# Designing a minibinder against 23742_t:CDS:1

The target is 23742_t:CDS:1 from Glomeromycetes, possibly a single domain of that protein.

Target sequence: MTRYSEDLHHFEHKLKNTFDDFLKKIGLYNSDDENREGNCNEKRIIYFSPRLDFHENDKEYVILTELPGIEKEEIRVELKDDDRVLNISGEIKQDEKLEKGKAHLLERRYGRFHRSIVLSENVNPDGITANFHDGVLKLIILKQEPTKTKKVSIL

Starting minibinder: SNNYSAAEMEQLERLSFAYLDLKHAIRGRQELFERFQREAEILERVVPRDAGDTRELRAQFREIMREAQ

Co-folded model of the target and the binder:
């Protein structure tokens, strides 16, 4: 059991200052470090966390994730850790026309992506549906109704 | 230059995603931090301690993780 304190935000700030430098040294980049000017001769591996909305009502969770320019068959959606962690992963590739030349501005997100969302314990793992339309992944995750009190049979 | 094996790059990738998940956490920050700790521990076993230009940064990173305990 970790003794993670209420000072999590403080430690995350220290982690950001150190870990971002570590990633750059090894040739890995996140979306916050994307260089606006491109050098086509330098290999970079870009990771990003896709933008999303996480919404909840009485019966379900709704997650809307922006994944433009990818086919639905290339998106991986997985429910892990006893049906409590939803993973969304894949890769949005840059247009081939942009692989050579000089980039004056690169604001679009592309590269390998991964996003994990921790759900509550009342998720119905059989009640997950996914729809991908116009570059938006819509996940609807039904909540599991509370189990009524069970009578234990004495054998 | 950075000259990591495929296995080392895979572990660094998993650590990078665990970091990004923690950085952008909506809920379950403690659970995501524990996952990040596990990936960091695996990195210590997979990537040699004296590998290239990462030794100093890994020492700083280990100290930060020690404070979080």
């Amino acid at each position: 059991m970790t003794r993670y304190s209420e000072d999590l935000h403080h430690f995350e700030h220290k982690l950001k200052n150190t870990f971002d430098d570590f990633l750059k040294k090894i040739g890995l980049y996140n979306s916050d470090d994307e260089n606006r000017e491109g050098n086509c001769n330098e290999k970079r591996i870009i990771y990003f966390s896709p933008r999303l909305d996480f919404h909840e009502n009485d019966k379900e969770y709704v997650i809307l994730t922006e994944l433009p320019g990818i086919e639905k068959e290339e998106i991986r959606v997985e429910l892990k850790d006893d049906d409590r962690v939803l993973n969304i992963s894949g890769e949005i590739k840059q247009d081939e026309k942009l692989e050579k030349g000089k980039a004056h501005l690169l604001e679009r997100r592309y590269g390998r992506f991964h996003r994990s969302i921790v759900l509550s314990e009342n998720v119905n793992p059989d009640g997950i549906t996914a729809n991908f339309h116009d570059g938006v992944l819509k996940l609807i995750i039904l909540k599991q109704e509370p189990t009524k009190t069970k009578k234990v049979s004495i054998l | 230059s950075n000259n990591y094996s495929a296995a080392e790059m895979e572990q660094l990738e998993r650590l990078s995603f665990a970091y990004l998940d923690l950085k952008h956490a909506i809920r379950g920050r403690q659970e995501l931090f524990e996952r990040f700790q596990r990936e960091a521990e695996i990195l210590e076993r997979v990537v040699p301690r004296d590998a290239g230009d990462t030794r100093e940064l890994r020492a700083q990173f280990r100290e930060i993780m020690r404070e979080a305990q």

All structures and binding outcomes here are computed predictions, not measurements.

## The binder's helices and the surface around target Tyr47

What happens when the binder takes Phe17Tyr, Glu31Arg and Arg58Gln together?

Prediction: It is neither a better nor a poorer predicted binder, so the starting design remains the working design. Tyr17 keeps phenylalanine's contacts with target Tyr47, Phe113 and His114 but loses Arg112. Arg31 removes a negative charge near target Asp81 and hydrogen-bonds to the backbone of Asp83. Position 58, which only grazed target Phe22, now has no stable contact. Gains and losses may simply cancel.

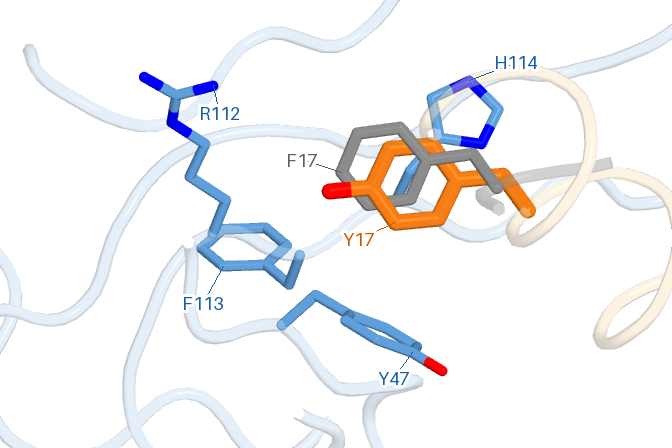
Phe17Tyr beside target Tyr47, Arg112, Phe113 and His114, with the old side chain gray, the new one orange and target residues blue. Dashes in these pictures mark polar contacts in a single prediction; the text follows the consensus of the predictions, so the two can differ.

How does the binder fare with Leu12Phe, Asp21Thr and Arg27Tyr?

Prediction: This step gives a poorer predicted binder and is dropped. No reliable bound arrangement emerges, leaving only the old contacts to reason from. Leu12 lies against target Phe22 and Ile26, Asp21 hydrogen-bonds to target His114 and Ser116, and Arg27 forms a salt bridge with target Glu56. Removing both charged groups plausibly costs polar anchoring, though the bulkier Phe12 could also contribute.

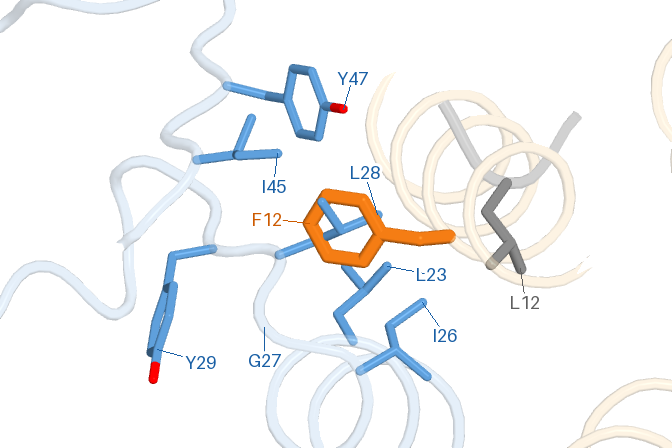
Leu12Phe, laid onto the earlier design's pose, near target Leu23, Ile26, Leu28 and Tyr47.

What if Phe17Tyr is paired with Leu57Arg?

Prediction: The pair makes a poorer predicted binder, with no dependable placement on the target, and is not kept. Tyr17 was tolerated in the first step, albeit with other partners, so suspicion falls on Leu57Arg. Leu57, in the third helix, rests on target Phe22 and Lys25. Arginine would put a positive charge beside that lysine, where a nonpolar side chain seems better suited.

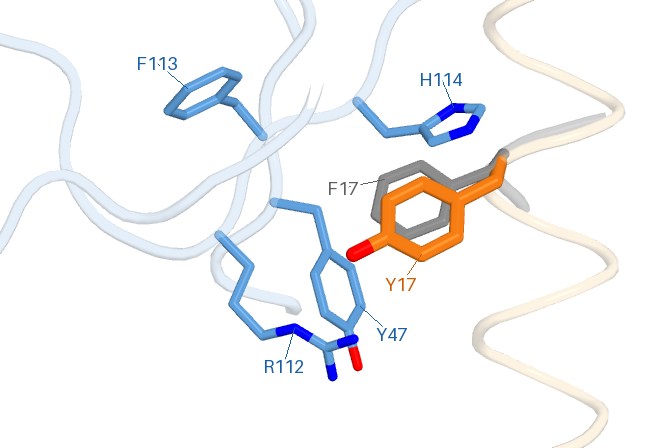
Phe17Tyr among target Tyr47, Arg112, Phe113 and His114.

## Along the target's helix

What do Lys23Arg and Asp53Ala do?

Prediction: The result is a far better predicted binder, and it becomes the working design. Lys23 paired with target Asp32 but sat near the like-charged Lys16, whereas Arg23 lies against target Glu12 and Lys16. Asp53 only brushed target Lys25, while Ala53 touches Phe22.

Elsewhere, binder Leu15 also reaches target Phe22 and binder Tyr4 hydrogen-bonds to the backbone of target Ile26, although binder His24 loses contacts and Arg29 loses its salt bridge. Replacing a carboxylate with a methyl group may let the binder settle against the nonpolar Phe22, but neither substitution can be credited alone.

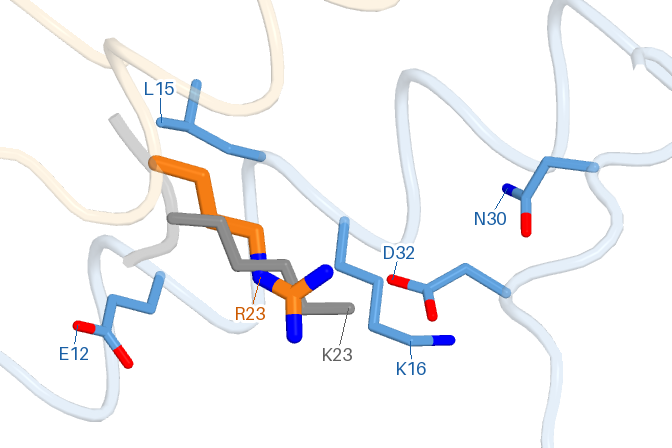
Lys23Arg with target Glu12, Leu15, Lys16, Asn30 and Asp32.

Do the aromatic rings of Asp50Tyr and Met65Tyr make a difference?

Prediction: The variant is about as good a predicted binder as the working design, which stays. Tyr50 touches target Ile26 just as aspartate did, and Tyr65 takes over methionine's contact with target Phe11. Nearby packing shifts, with gains at target Ile46 and binder Phe17 leaving target Tyr47. Neither ring finds a new partner, which may be why the added bulk changes so little.

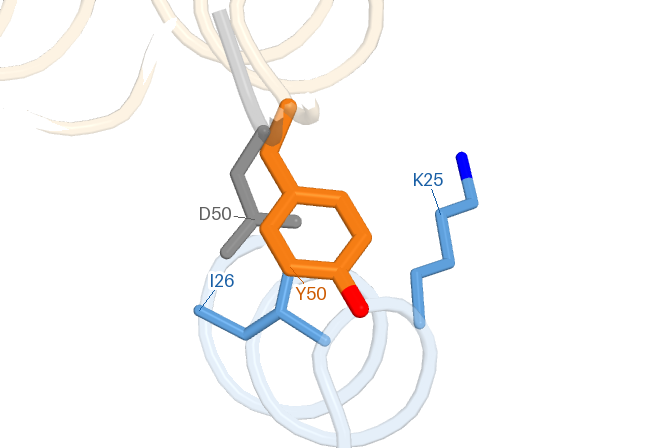
Asp50Tyr beside target Lys25 and Ile26.

What follows from Arg23Tyr and His24Val, neighbours in the first helix?

Prediction: A poorer predicted binder follows, and both are set aside. Tyr23 still touches target Glu12 but loses Lys16, and it carries no positive charge to complement the glutamate. Val24 keeps histidine's contact with target Arg115 and adds a backbone hydrogen bond to it, plus packing on Ser49. Since position 24 gains contacts, losing the arginine is the more tempting explanation, though the contacts do not settle it.

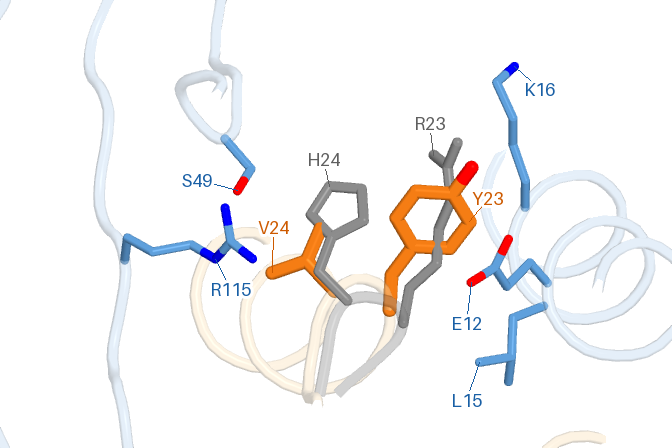
Arg23Tyr and His24Val with target Glu12, Lys16, Ser49 and Arg115.

## Around binder position 16 and the second helix

Where do Ser16Met, Arg29Met and Gln60Thr take the design?

Prediction: They yield a better predicted binder, and all three are carried forward. Ser16 touched target Phe19 and Tyr47; the longer Met16 keeps both and reaches Asn30. Met29 stays on target Phe11 and Thr60 on target Thr18, like the residues they replace. Binder Arg23 also gains a salt bridge with target Glu12, and binder His24 recovers its lost contacts. Methionine's flexible, nonpolar chain plausibly suits the aromatic neighbours at both 16 and 29, but the credit belongs to the set.

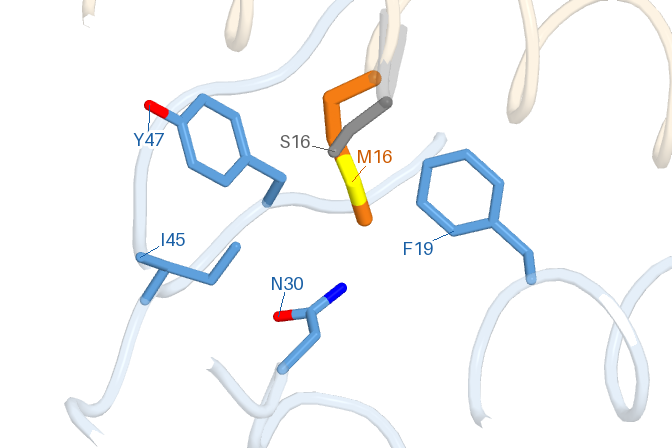
Ser16Met among target Phe19, Asn30, Ile45 and Tyr47.

What happens when Met16Ser restores the serine, alongside Ile26Thr?

Prediction: The design becomes a poorer predicted binder, so Met16 and Ile26 stay. Serine no longer reaches target Asn30. In the loop after the first helix, Ile26 rested against target Phe54, which the smaller, more polar threonine only skims. Both substitutions remove nonpolar surface, so the result fits a role for Met16 without isolating it.

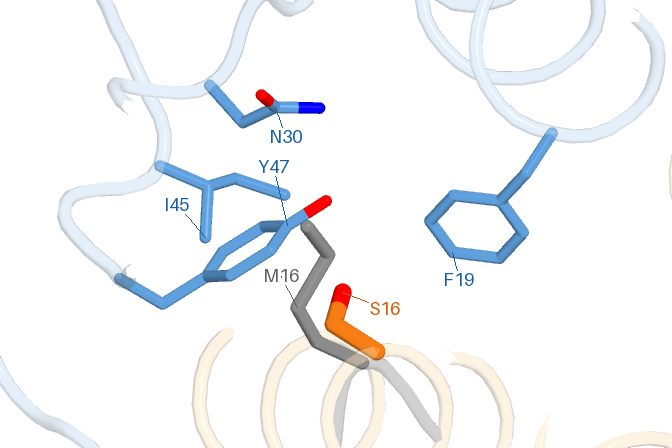
Met16Ser among target Phe19, Asn30, Ile45 and Tyr47.

How about Tyr4Ile near the binder's N-terminus, with Leu32Phe in its second helix?

Prediction: This is a better predicted binder and the new working design. Ile4 keeps tyrosine's packing on target Leu28 but gives up the hydrogen bond to the backbone of Ile26. Leu32 touched target Val118, while Phe32 covers Ser116 as well, so its broad ring may fit this strand more fully. Binder Glu13 also gains a hydrogen bond to target Tyr47. Met16 leaves target Asn30 and now sits among Phe19, Leu23, Ile45 and Tyr47. Either substitution could be behind the gain.

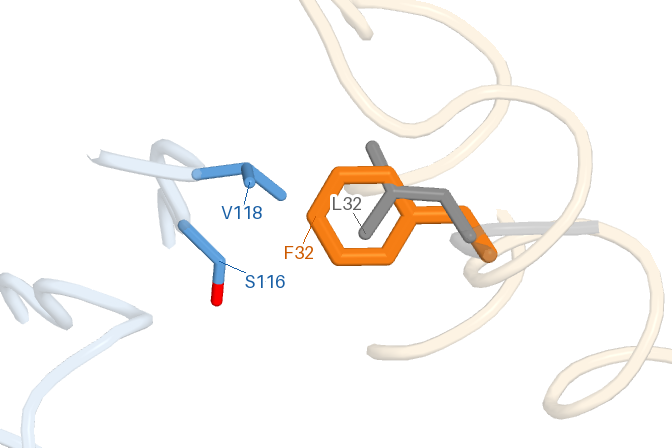
Leu32Phe beside target Ser116 and Val118.

What is the effect of two isoleucines, Met16Ile and Tyr19Ile?

Prediction: Together they make a far poorer predicted binder and are discarded. Ile16 keeps target Phe19, Leu23 and Tyr47 but misses Ile45. Binder Tyr19 spanned target Leu15, Lys16 and Phe19, whereas Ile19 touches only Phe19. Binder Ile4, Met9 and Leu15 lose contacts too. Being nonpolar appears insufficient here: isoleucine branches close to the backbone and lacks the reach of either residue it replaces.

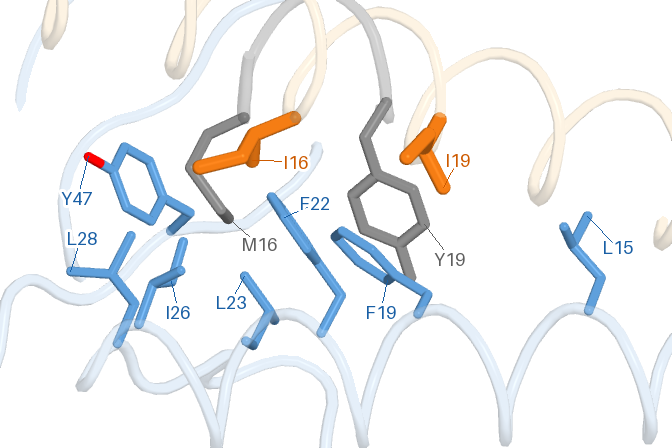
Met16Ile and Tyr19Ile with target Leu15, Phe19, Leu23 and Tyr47.

What comes of Met16Gln with Phe36Tyr?

Prediction: The outcome is a far poorer predicted binder that cannot be placed with confidence, and the working design stands. Met16 and Phe36 both lie against target Phe19. Glutamine is about as long as methionine but ends in an amide, and tyrosine adds a hydroxyl. Either may bury a polar group without a hydrogen-bonding partner.

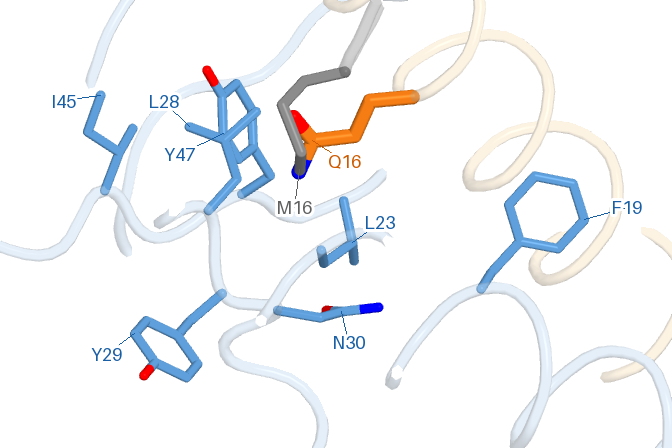
Met16Gln among target Phe19, Leu23, Ile45 and Tyr47.

How does the binder respond to Ile26Gln and Phe32Trp?

Prediction: It is a poorer predicted binder, and neither substitution is retained. Gln26 keeps target Phe54, adds Ile117 and hydrogen-bonds to the backbone of Val118. Trp32 keeps target Ser116 and Val118 and adds Val85. These local gains do not explain the decline. Elsewhere, however, binder Arg35 moves near the like-charged target Arg84, and binder Ile4 and Met9 lose their packing, so the new side chains may shift the whole fit.

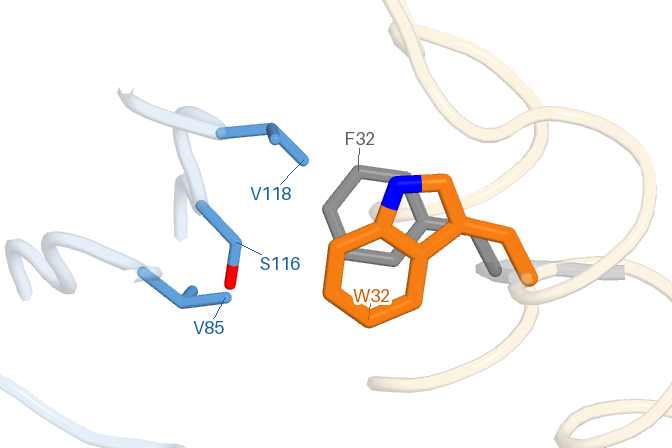
Phe32Trp beside target Val85, Ser116 and Val118.

What about Met16Trp together with Glu56Lys?

Prediction: The variant is a far poorer predicted binder with no trustworthy bound model, and it is dropped. Tryptophan's rigid rings may not fit where methionine threads between target Phe19, Leu23, Ile45 and Tyr47. Binder Glu56 forms a salt bridge with target Lys25, which lysine would turn into a like-charge encounter. Either problem could suffice.

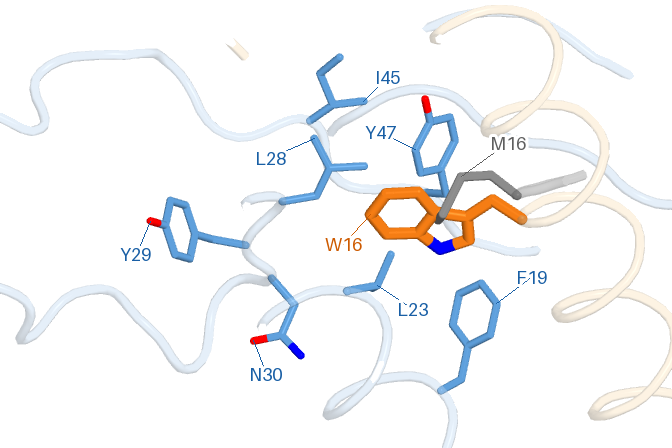
Met16Trp among target Phe19, Leu23, Ile45 and Tyr47.

## The first helix and its adjoining loop

What do Tyr19Met, Asp21Glu and Gly28Ala bring?

Prediction: They leave a far poorer predicted binder whose position on the target is uncertain, so none is adopted. Met19 removes the ring that lay across target Leu15, Lys16 and Phe19. Glu21 keeps its charge, but the extra carbon may misalign the hydrogen bonds to target His114 and Ser116. Gly28 hardly contacts target Val118, yet its flexibility could matter to the loop. These possibilities cannot be separated.

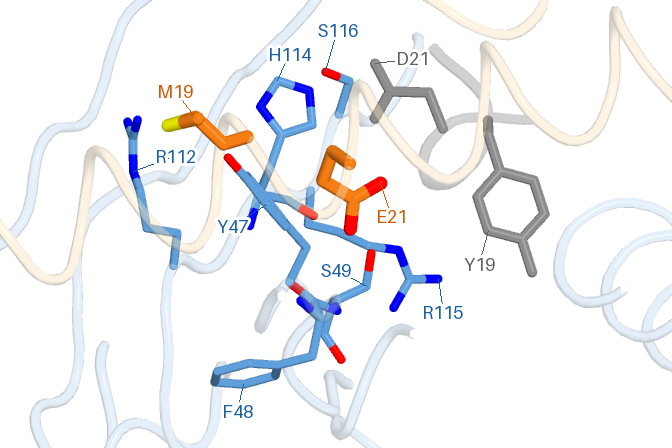
Asp21Glu and Tyr19Met, laid onto the earlier design's pose, with target Tyr47, His114, Arg115 and Ser116.

What happens with Glu13Arg, Leu20Thr and Arg23Gln?

Prediction: Here the design is a far poorer predicted binder, lacking a credible bound arrangement, and the working design is unchanged. Glu13 hydrogen-bonds to target Tyr47 and pairs with Arg112, which an arginine would be expected to repel. Leu20 lies against target Tyr47 and Phe48, where threonine offers less nonpolar surface. Gln23 cannot keep the salt bridge to target Glu12. Any of these could contribute.

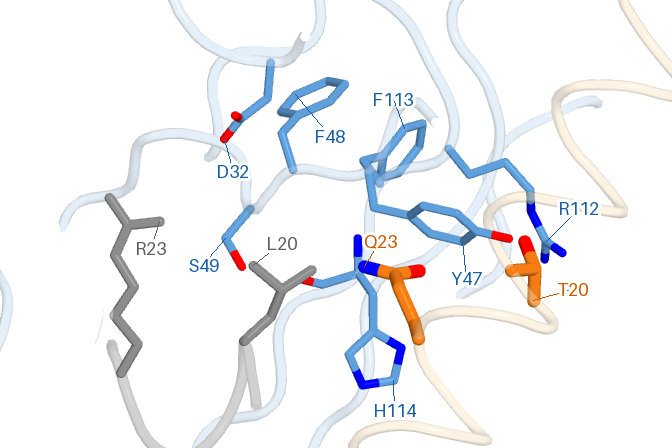
Arg23Gln and Leu20Thr, laid onto the earlier design's pose, with target Asp32, Tyr47 and Phe48.

How do Arg27Gln and Ala53Gly turn out?

Prediction: The pair produces a far poorer predicted binder, with no well-defined complex, and is not kept. Arg27 lies against target Phe54 and Val118 while pairing with target Glu56; glutamine is shorter and uncharged. Gly53 removes the methyl group that touched target Phe22 and Lys25, and may also loosen the third helix. Their shares of the loss are unknown.

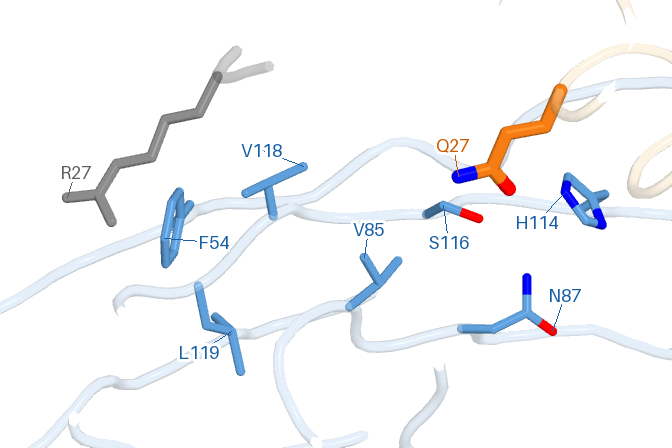
Arg27Gln, laid onto the earlier design's pose, near target Phe54, Ser116 and Val118.

## The whole interface

The best design carries Tyr4Ile, Ser16Met, Lys23Arg, Arg29Met, Leu32Phe, Asp53Ala and Gln60Thr. It is a far better predicted binder than the start, with a confidently modelled interface.

Final minibinder: SNNISAAEMEQLERLMFAYLDLRHAIRGMQEFFERFQREAEILERVVPRDAGATRELRATFREIMREAQ

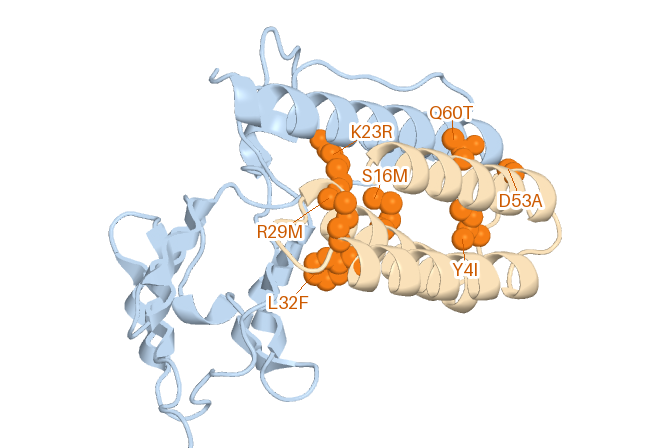
The final complex, with the target pale blue, the binder pale orange and side chains that differ from the start as orange spheres.

What does this target want from a binder? The predictions favor nonpolar coverage of target Phe11, Leu15, Phe19, Phe22 and Tyr47, though every preference is inferred from combined substitutions. On the binder, that means a long, flexible methionine at 16, aromatic rings at 19 and 36, leucines at 20 and 57, and a small alanine at 53. Binder Ile26 and Phe32 extend this coverage to target Phe54 and Val118.

Around that core, the predictions favor matched polar partners: binder Glu13 with target Arg112, Asp21 with target His114 and Ser116, Arg23 with target Glu12, Arg27 with target Glu56, and binder Glu56 with target Lys25. Positions 50 and 65 appear to tolerate tyrosine. The predictions argue against removing or reversing those charges, bringing polar groups against target Phe19, shortening the side chains at 16 and 19, or adding bulk merely to collect more contacts.